The target is the putative Se/S carrier protein-like domain-containing protein from Ligilactobacillus salivarius.

Target sequence: MKKQPFTMIVFNSTHAAIEASEILKNNKQVNRIVNTPGKIENGCGLSIYVNDTNIDKITEPIQSFFDDKKVKAIYSGEKEGLSRSYTLVKEI

Starting minibinder: SRKSKEILNLLDELVEKLAKGEDIGKTIDQIMKIAEKNSKASYVKPLLRALRVLREAVENGEDNVISAKNMREFRDETEEDIKKSEKENQ

The two are predicted to dock like this:
Amino acid sequence: MKKQPFTMIVFNSTHAAIEASEILKNNKQVNRIVNTPGKIENGCGLSIYVNDTNIDKITEPIQSFFDDKKVKAIYSGEKEGLSRSYTLVKEI
Amino acid sequence: SRKSKEILNLLDELVEKLAKGEDIGKTIDQIMKIAEKNSKASYVKPLLRALRVLREAVENGEDNVISAKNMREFRDETEEDIKKSEKENQ
Repeated sequence: MKKQPFTMIVFNSTHAAIEASEILKNNKQVNRIVNTPGKIENGCGLSIYVNDTNIDKITEPIQSFFDDKKVKAIYSGEKEGLSRSYTLVKEI
Repeated sequence: SRKSKEILNLLDELVEKLAKGEDIGKTIDQIMKIAEKNSKASYVKPLLRALRVLREAVENGEDNVISAKNMREFRDETEEDIKKSEKENQ
């Protein structure tokens, strides 16, 4: 199976994750809200999954969420079939 | 207030429906309708924004977009926003 890379943004609140998802969509960035995987961040809260690896581009429209500490962490990930792996890129 | 108590009760219903795998679209619509009637309260605008995102996910067949656990967190966050809004009005 082919490995498919992705970015995951973990949020400190459910309201923040939902608001950020809408901002990204309005900026033409396809994304999905997901429950934070059990493998990362103790499985707490909501996260945004983006099928793209250009983190600077993805996060530019929501930079204020980083400044305001609404984002908890950014992970880089790889999907292979039903299996996903995660690597911490940045902790806020 | 009576409207904010009704909103919280409906959010509790959303949590239960998610735990049971039941449809949540009608309940989301009910919350939005009530919240729109109280649009001057500071908690309403961010609540409506979030509910529109969740409603769109349901319409696209993404019925597991949020777990019951995370909906409970959303409900608790909304309750805190309501408390702040009502304290400001005293």

Every structure and outcome here reflects a model's prediction, not a laboratory measurement.

Trial 1 is A57M+R72K. Benchmarked against the starting design, the variant ranks higher for predicted binding. On the binder's third helix, Ala57 has no stable contact, whereas the longer Met57 reaches Ile33 on a target strand. Binder position 72 stays off the interface, while nearby Glu73 settles against the target's Thr14. The added hydrophobic contact is a plausible cause, though the swaps are not separated. Both carry forward into the current lead.

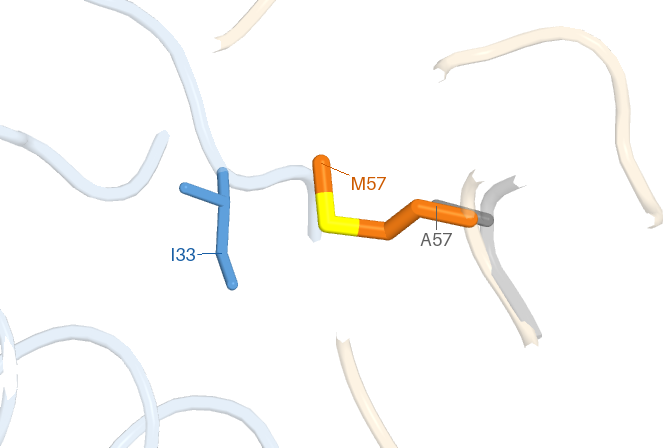
A57M beside the target's Ile33, with the old side chain gray, the new one orange and target residues blue. Throughout, dashed lines are the polar contacts of just the one model drawn; some don't hold up in repeat predictions, and the text doesn't count them.

Trial 2 is A50R+K69S. Per the model, binding moves downward relative to the current lead. The binder's Ala50 rests on the target's Ile18. Arg50 keeps that contact, hydrogen-bonds to His15 and forms a salt bridge with Glu19, while binder position 69 only grazes Cys44 before and after. However, the binder's Ser67 loses its backbone hydrogen bond to the target's Asn35, and its Glu77 loses a bond to His15. The new contacts may not repay the disturbance to existing ones.

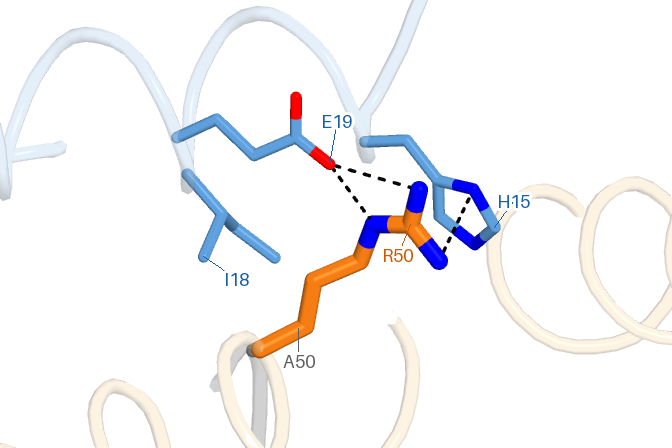
A50R with the target's His15, Ile18 and Glu19.

Trial 3 is K69R+E77D. Taken alone, this variant may well bind far less tightly than the current lead, and the model cannot place it reliably. Glu77, on the binder's fourth helix, hydrogen-bonds to the backbone and side chains of the target's Thr14 and His15. These residues begin a helix, where exposed backbone NH groups welcome a carboxylate. The shorter Asp may reach them less easily, but the swap at the peripheral Lys69 could also contribute.

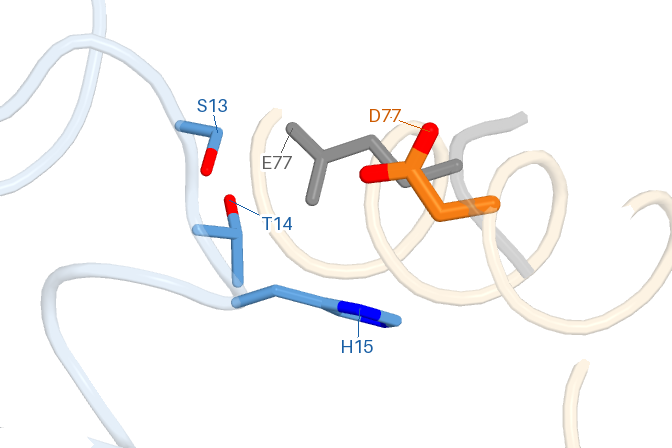
E77D with the target's Ser13, Thr14 and His15.

Trial 4 is F74W+E77N+D81N. Against the current lead, the variant ranks far lower for predicted binding, with no dependable bound structure. The binder's Phe74 lies against the target's Thr14, His15 and Ile18, where Trp would need more room. Asn77 gives up both the charge and the reach of Glu, and Asp81, which only brushes the target's His15, is neutralized too. The effects cannot be separated.

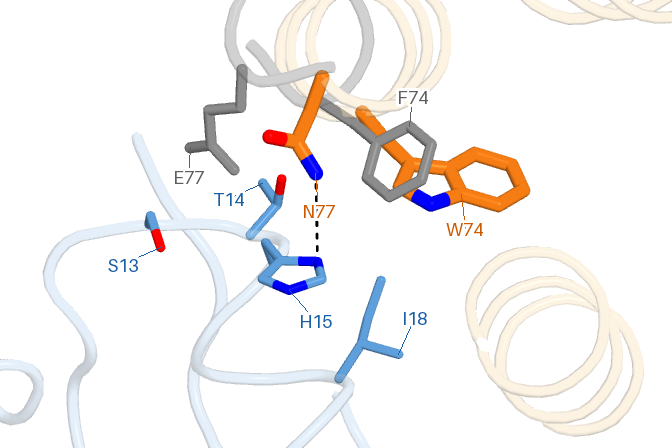
E77N and F74W with the target's Ser13, Thr14, His15 and Ile18.

Trial 5 is I66S+N70I. Modelled binding moves sharply downward from the current lead. The binder's loop residue Ile66 covers the target's Leu46, while Ser66 sits against Asn35 instead. Asn70, on the binder's fourth helix, hydrogen-bonds to the target's Asn35 and Gly45 backbone. Ile70 touches Thr14, Cys44, Gly45 and Leu46 but cannot make those bonds. The binder's Arg49 also loses its salt bridge to Glu19. Packing alone seems a poor substitute for polar contact with this target loop.

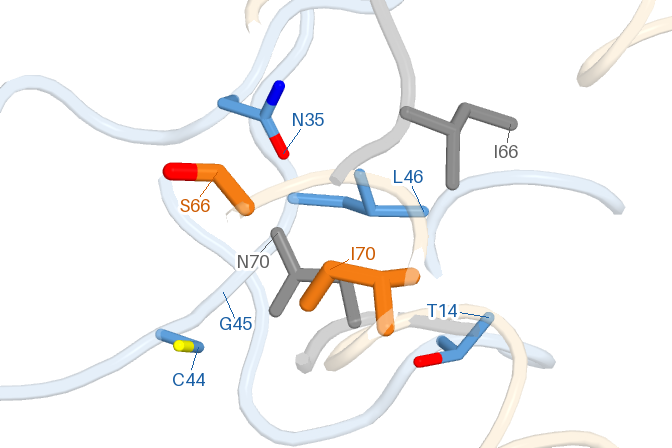
N70I and I66S with the target's Thr14, Asn35, Cys44, Gly45 and Leu46.

Trial 6 is V53H+F74V. The prediction is that this variant may well bind far less tightly than the current lead. The binder's Val53 fits against the target's Ile18 and Glu22, but the larger, more polar His53 contacts Ile33 instead. Val74 keeps only Thr14 among the target residues that Phe touched. The binder's Leu54 also leaves Ile18, suggesting that the hydrophobic cluster around this target residue has loosened.

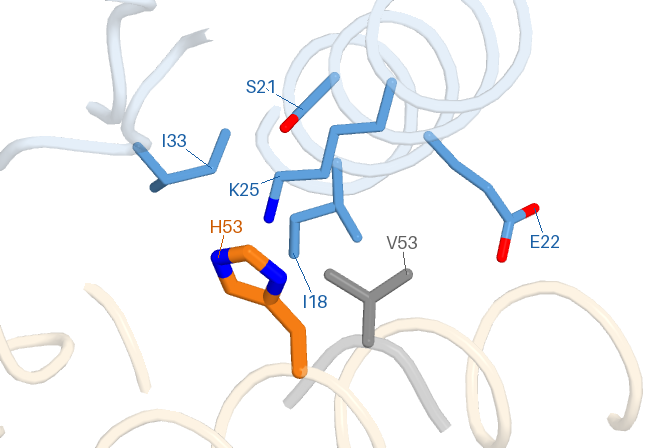
V53H with the target's Ile18, Ser21, Glu22, Lys25 and Ile33.

Trial 7 is R49K+E77K. Benchmarked against the current lead, it ranks far lower for predicted binding and yields no trustworthy pose. Arg49, on the binder's third helix, forms salt bridges with the target's Glu19 and Glu22, and Lys keeps the charge without the broad guanidinium group. Binder Lys77 reverses the charge facing the start of the target helix, which should be unfavorable beside backbone NH groups.

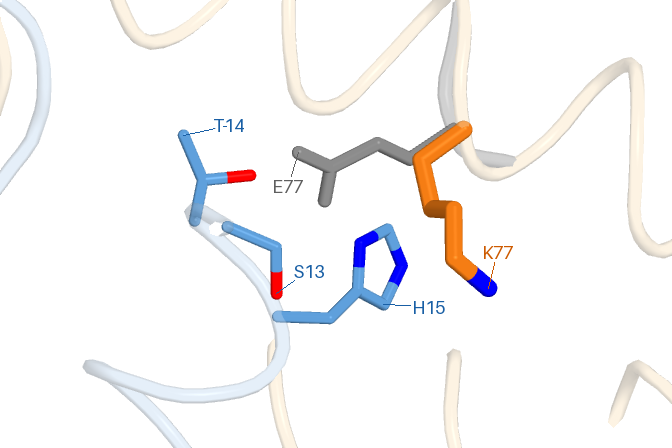
E77K, overlaid on the earlier pose, with the target's Ser13, Thr14 and His15.

Trial 8 is R49K+K69E. Per the model, binding drops far below the current lead, again without a reliable pose. The binder's Glu77 is intact this time, and its Lys69 hardly touches the target, so suspicion falls on losing Arg49. Arginine may bridge the two target glutamates better than lysine can, although the charge reversal at position 69 remains a possible cause.

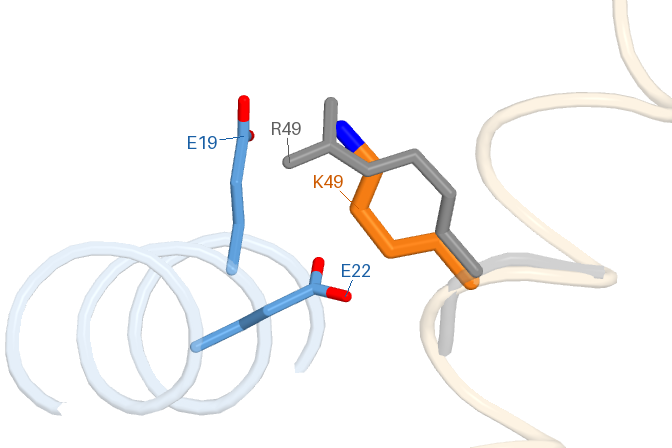
R49K, overlaid on the earlier pose, with the target's Glu19 and Glu22.

Trial 9 is L54I+E56D+E73D. On this prediction, the variant may well bind much less tightly than the current lead. The binder's Ile54 still meets the target's Ile18, but the shortened acids withdraw: Asp56 loses a faint contact with the target's Lys25, and Asp73 only skims Thr14 and Cys44. The salt bridge from binder Arg49 to Glu19 also goes. Small losses of reach may add up, though they only partly explain so large a drop.

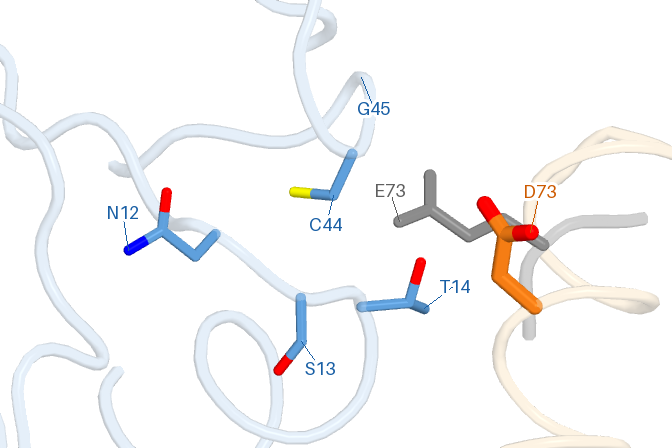
E73D with the target's Asn12, Ser13, Thr14, Cys44 and Gly45.

Trial 10 is A50M+S67L+E77D. Against the current lead, the variant ranks about equally for predicted binding. The binder's Met50 extends from the target's Ile18 to Leu46, Leu67 loses the backbone bond to Asn35, and Asp77 merely rests on His15 without hydrogen bonds. The pose shifts, bringing binder Val53 and Met57 onto the target's Ile33 and Val34, respectively. New hydrophobic packing may offset the polar losses, so Asp77 is tolerable in at least one setting. The swaps are not kept.

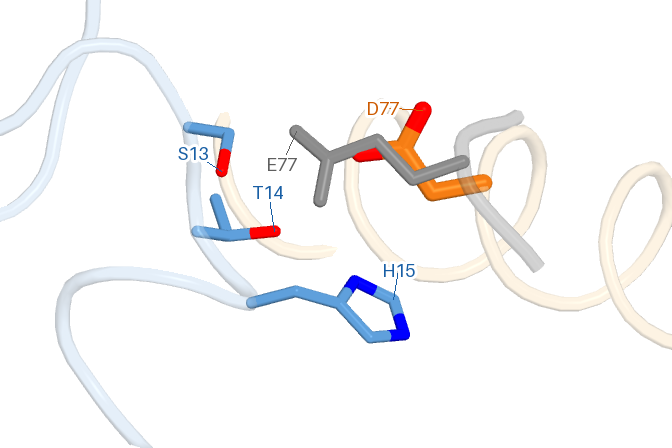
E77D with the target's Ser13, Thr14 and His15.

Trial 11 is I66M+F74Y. Modelled binding moves far downward relative to the current lead, and no convincing complex emerges. Binder Met66 replaces a branched side chain on the target's Leu46 with a flexible one. Tyr74 adds a hydroxyl to the ring that lies against the target's Thr14, His15 and Ile18. Either could upset a close fit, but there are no new contacts to judge by.

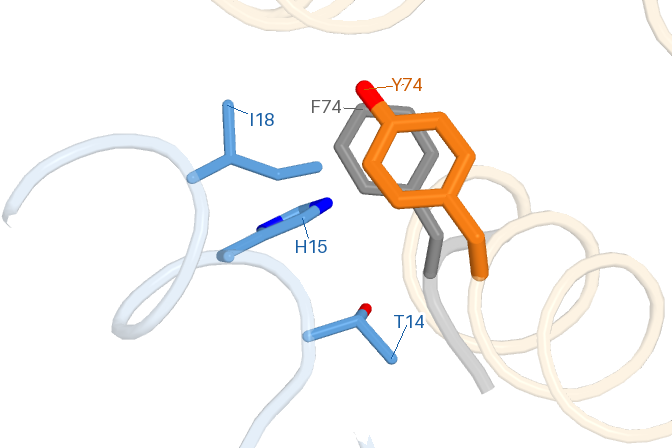
F74Y with the target's Thr14, His15 and Ile18.

Trial 12 is E73K+F74L. Taken alone, the variant is expected to bind less tightly than the current lead. The binder's Lys73 only grazes the target's Thr14, where Glu made firmer contact, and Leu74 keeps Thr14 and His15 but misses Ile18. Binder Glu77 and Thr78 both lose hydrogen bonds to His15. The Phe ring may help seat the fourth helix for these bonds.

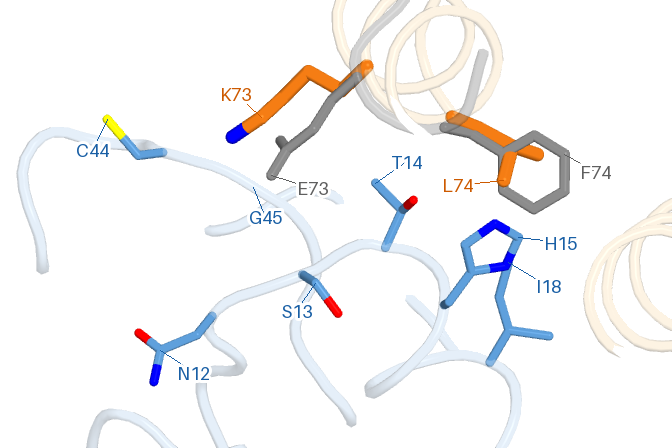
F74L and E73K with the target's Ser13, Thr14, His15, Ile18 and neighboring residues.

Trial 13 is L54Q+E62L+I66V. Benchmarked against the current lead, it ranks far lower for predicted binding. The binder's polar Gln54 leaves the target's Ile18, the smaller Val66 leaves Leu46, and Leu62 loses a marginal contact with Arg32. The pose shifts, and binder Ser67 and Asn70 lose their bonds to the target's Asn35 and Gly45, respectively. The two hydrophobic contacts probably help hold those polar groups in register.

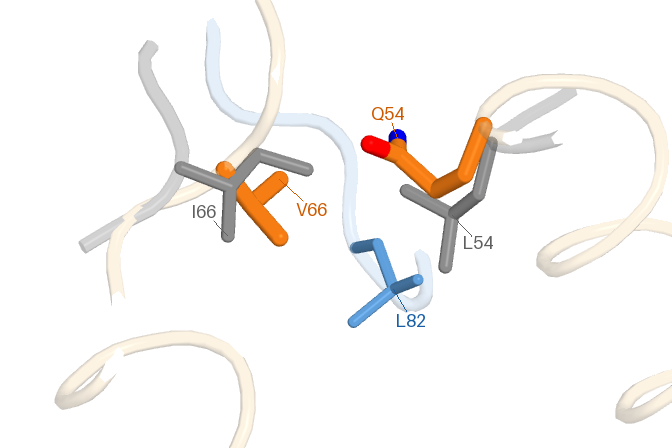
I66V and L54Q, with the old binder overlaid on the new pose, and the target's Leu82.

Trial 14 is I66H+N70Y. Per the model, binding falls far below the current lead, and the placement is uncertain. Binder His66 offers a polar ring to the target's hydrophobic Leu46. Tyr70 is much larger than the Asn that bonds to the target's Asn35 and Gly45, so crowding is plausible, though neither swap is tested alone.

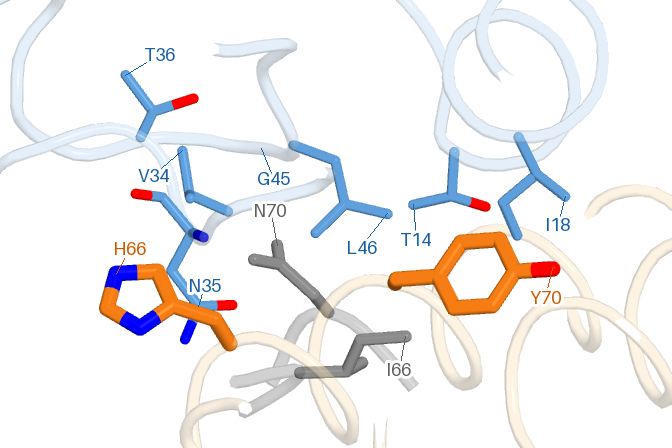
N70Y and I66H, overlaid on the earlier pose, with target residues including Asn35, Gly45 and Leu46.

Trial 15 is E62Y+N70L. The variant may well bind far less tightly than the current lead, according to the prediction. Binder Tyr62 makes no lasting contact, and Leu70 retains packing on the target's Leu46 but none of Asn's hydrogen bonds. The binder's Ser67 also loses its backbone bond to Asn35. With Ile66 intact here, the case for a hydrogen-bonding side chain at position 70 grows.

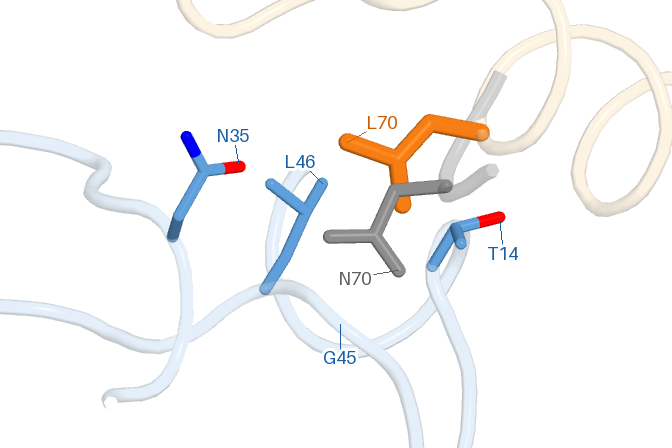
N70L with the target's Thr14, Asn35, Gly45 and Leu46.

Trial 16 is M57L+E62D+N70D. Against the current lead, it ranks far lower for predicted binding, without a credible pose. Binder Leu57 has less reach toward the target's Ile33, and Asp62 shortens a residue that only brushes Arg32. Asp70 resembles Asn in shape but cannot donate a hydrogen bond, which may matter beside the target loop's backbone carbonyls.

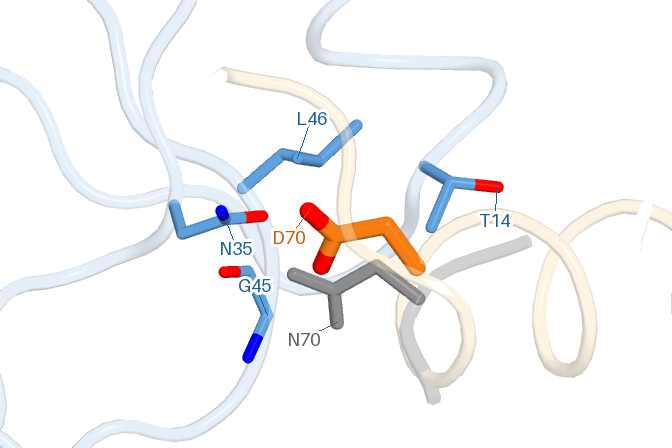
N70D, overlaid on the earlier pose, with the target's Thr14, Asn35, Gly45 and Leu46.

Trial 17 is N9K+V44A+N70H. Modelled binding moves upward from the current lead. Binder positions 9 and 44 have no stable target contact before or after. His70 gives up Asn's bonds to the target's Asn35 and Gly45, but bonds to the Cys44 backbone and still packs on Leu46. The binder's Arg52, Val53 and Val65 gain contacts with the target's Glu22, Ser21 and Ile33, respectively, while its Glu73 and Phe74 stop packing on Thr14. A compact ring that can donate a hydrogen bond seems to suit this loop, although the other swaps may contribute. All three carry forward.

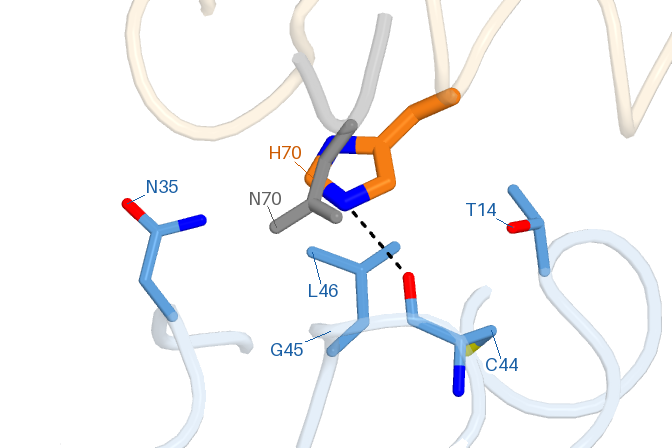
N70H with the target's Thr14, Asn35, Cys44, Gly45 and Leu46.

Trial 18 is L18K+D63L. Taken alone, the variant is predicted to bind more tightly than the current lead. Neither binder position, 18 on the first helix or 63 in a loop, has a stable target contact before or after, and binder Met57 loses its contact with the target's Ile33. The contacts do not explain the gain. Both swaps are kept.

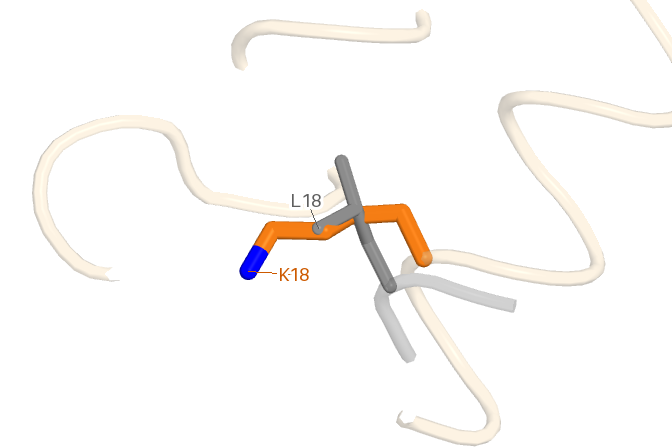
L18K, with no target residue close enough to be drawn.

The best design overall is this last variant, N9K+L18K+V44A+A57M+D63L+N70H+R72K. It ranks far above the start for predicted binding, with a confidently modelled interface.

Final sequence: SRKSKEILKLLDELVEKKAKGEDIGKTIDQIMKIAEKNSKASYAKPLLRALRVLREMVENGELNVISAKHMKEFRDETEEDIKKSEKENQ

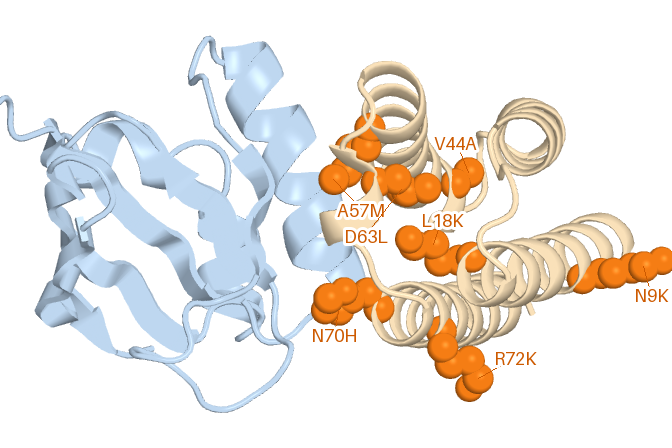
The final complex, with the target pale blue, the binder pale orange and side chains that differ from the start as orange spheres.

The predictions favor a hydrophobic center surrounded by well-placed polar groups. The binder's Ala50, Val53, Leu54 and Ile66 gather around the target's Ile18, with Ile66 also covering Leu46. Binder Val65 lies on the target's Ile33 and Val34 and makes a backbone bond to Asn35. Along the target helix, Glu19 and Glu22 pair with the binder's Arg49 and Arg52, and Lys25 with its Glu56. At the start of that helix, the model favors Phe74 against the target's His15, Glu73 bonding to Thr14, and Glu77 reaching the exposed backbone. Binder position 70 does best with a compact hydrogen-bond donor, His or Asn, facing the target's Cys44–Gly45 loop.

The predictions argue against polar residues at binder positions 53, 54 and 66, Lys at 49 or 77, and aliphatic, acidic or very bulky side chains at 70. Every variant that replaces Phe74 ranks lower, and Asp77 holds level only alongside new packing in a shifted pose. Because every trial combines swaps, these preferences are inferences, strongest where several variants agree.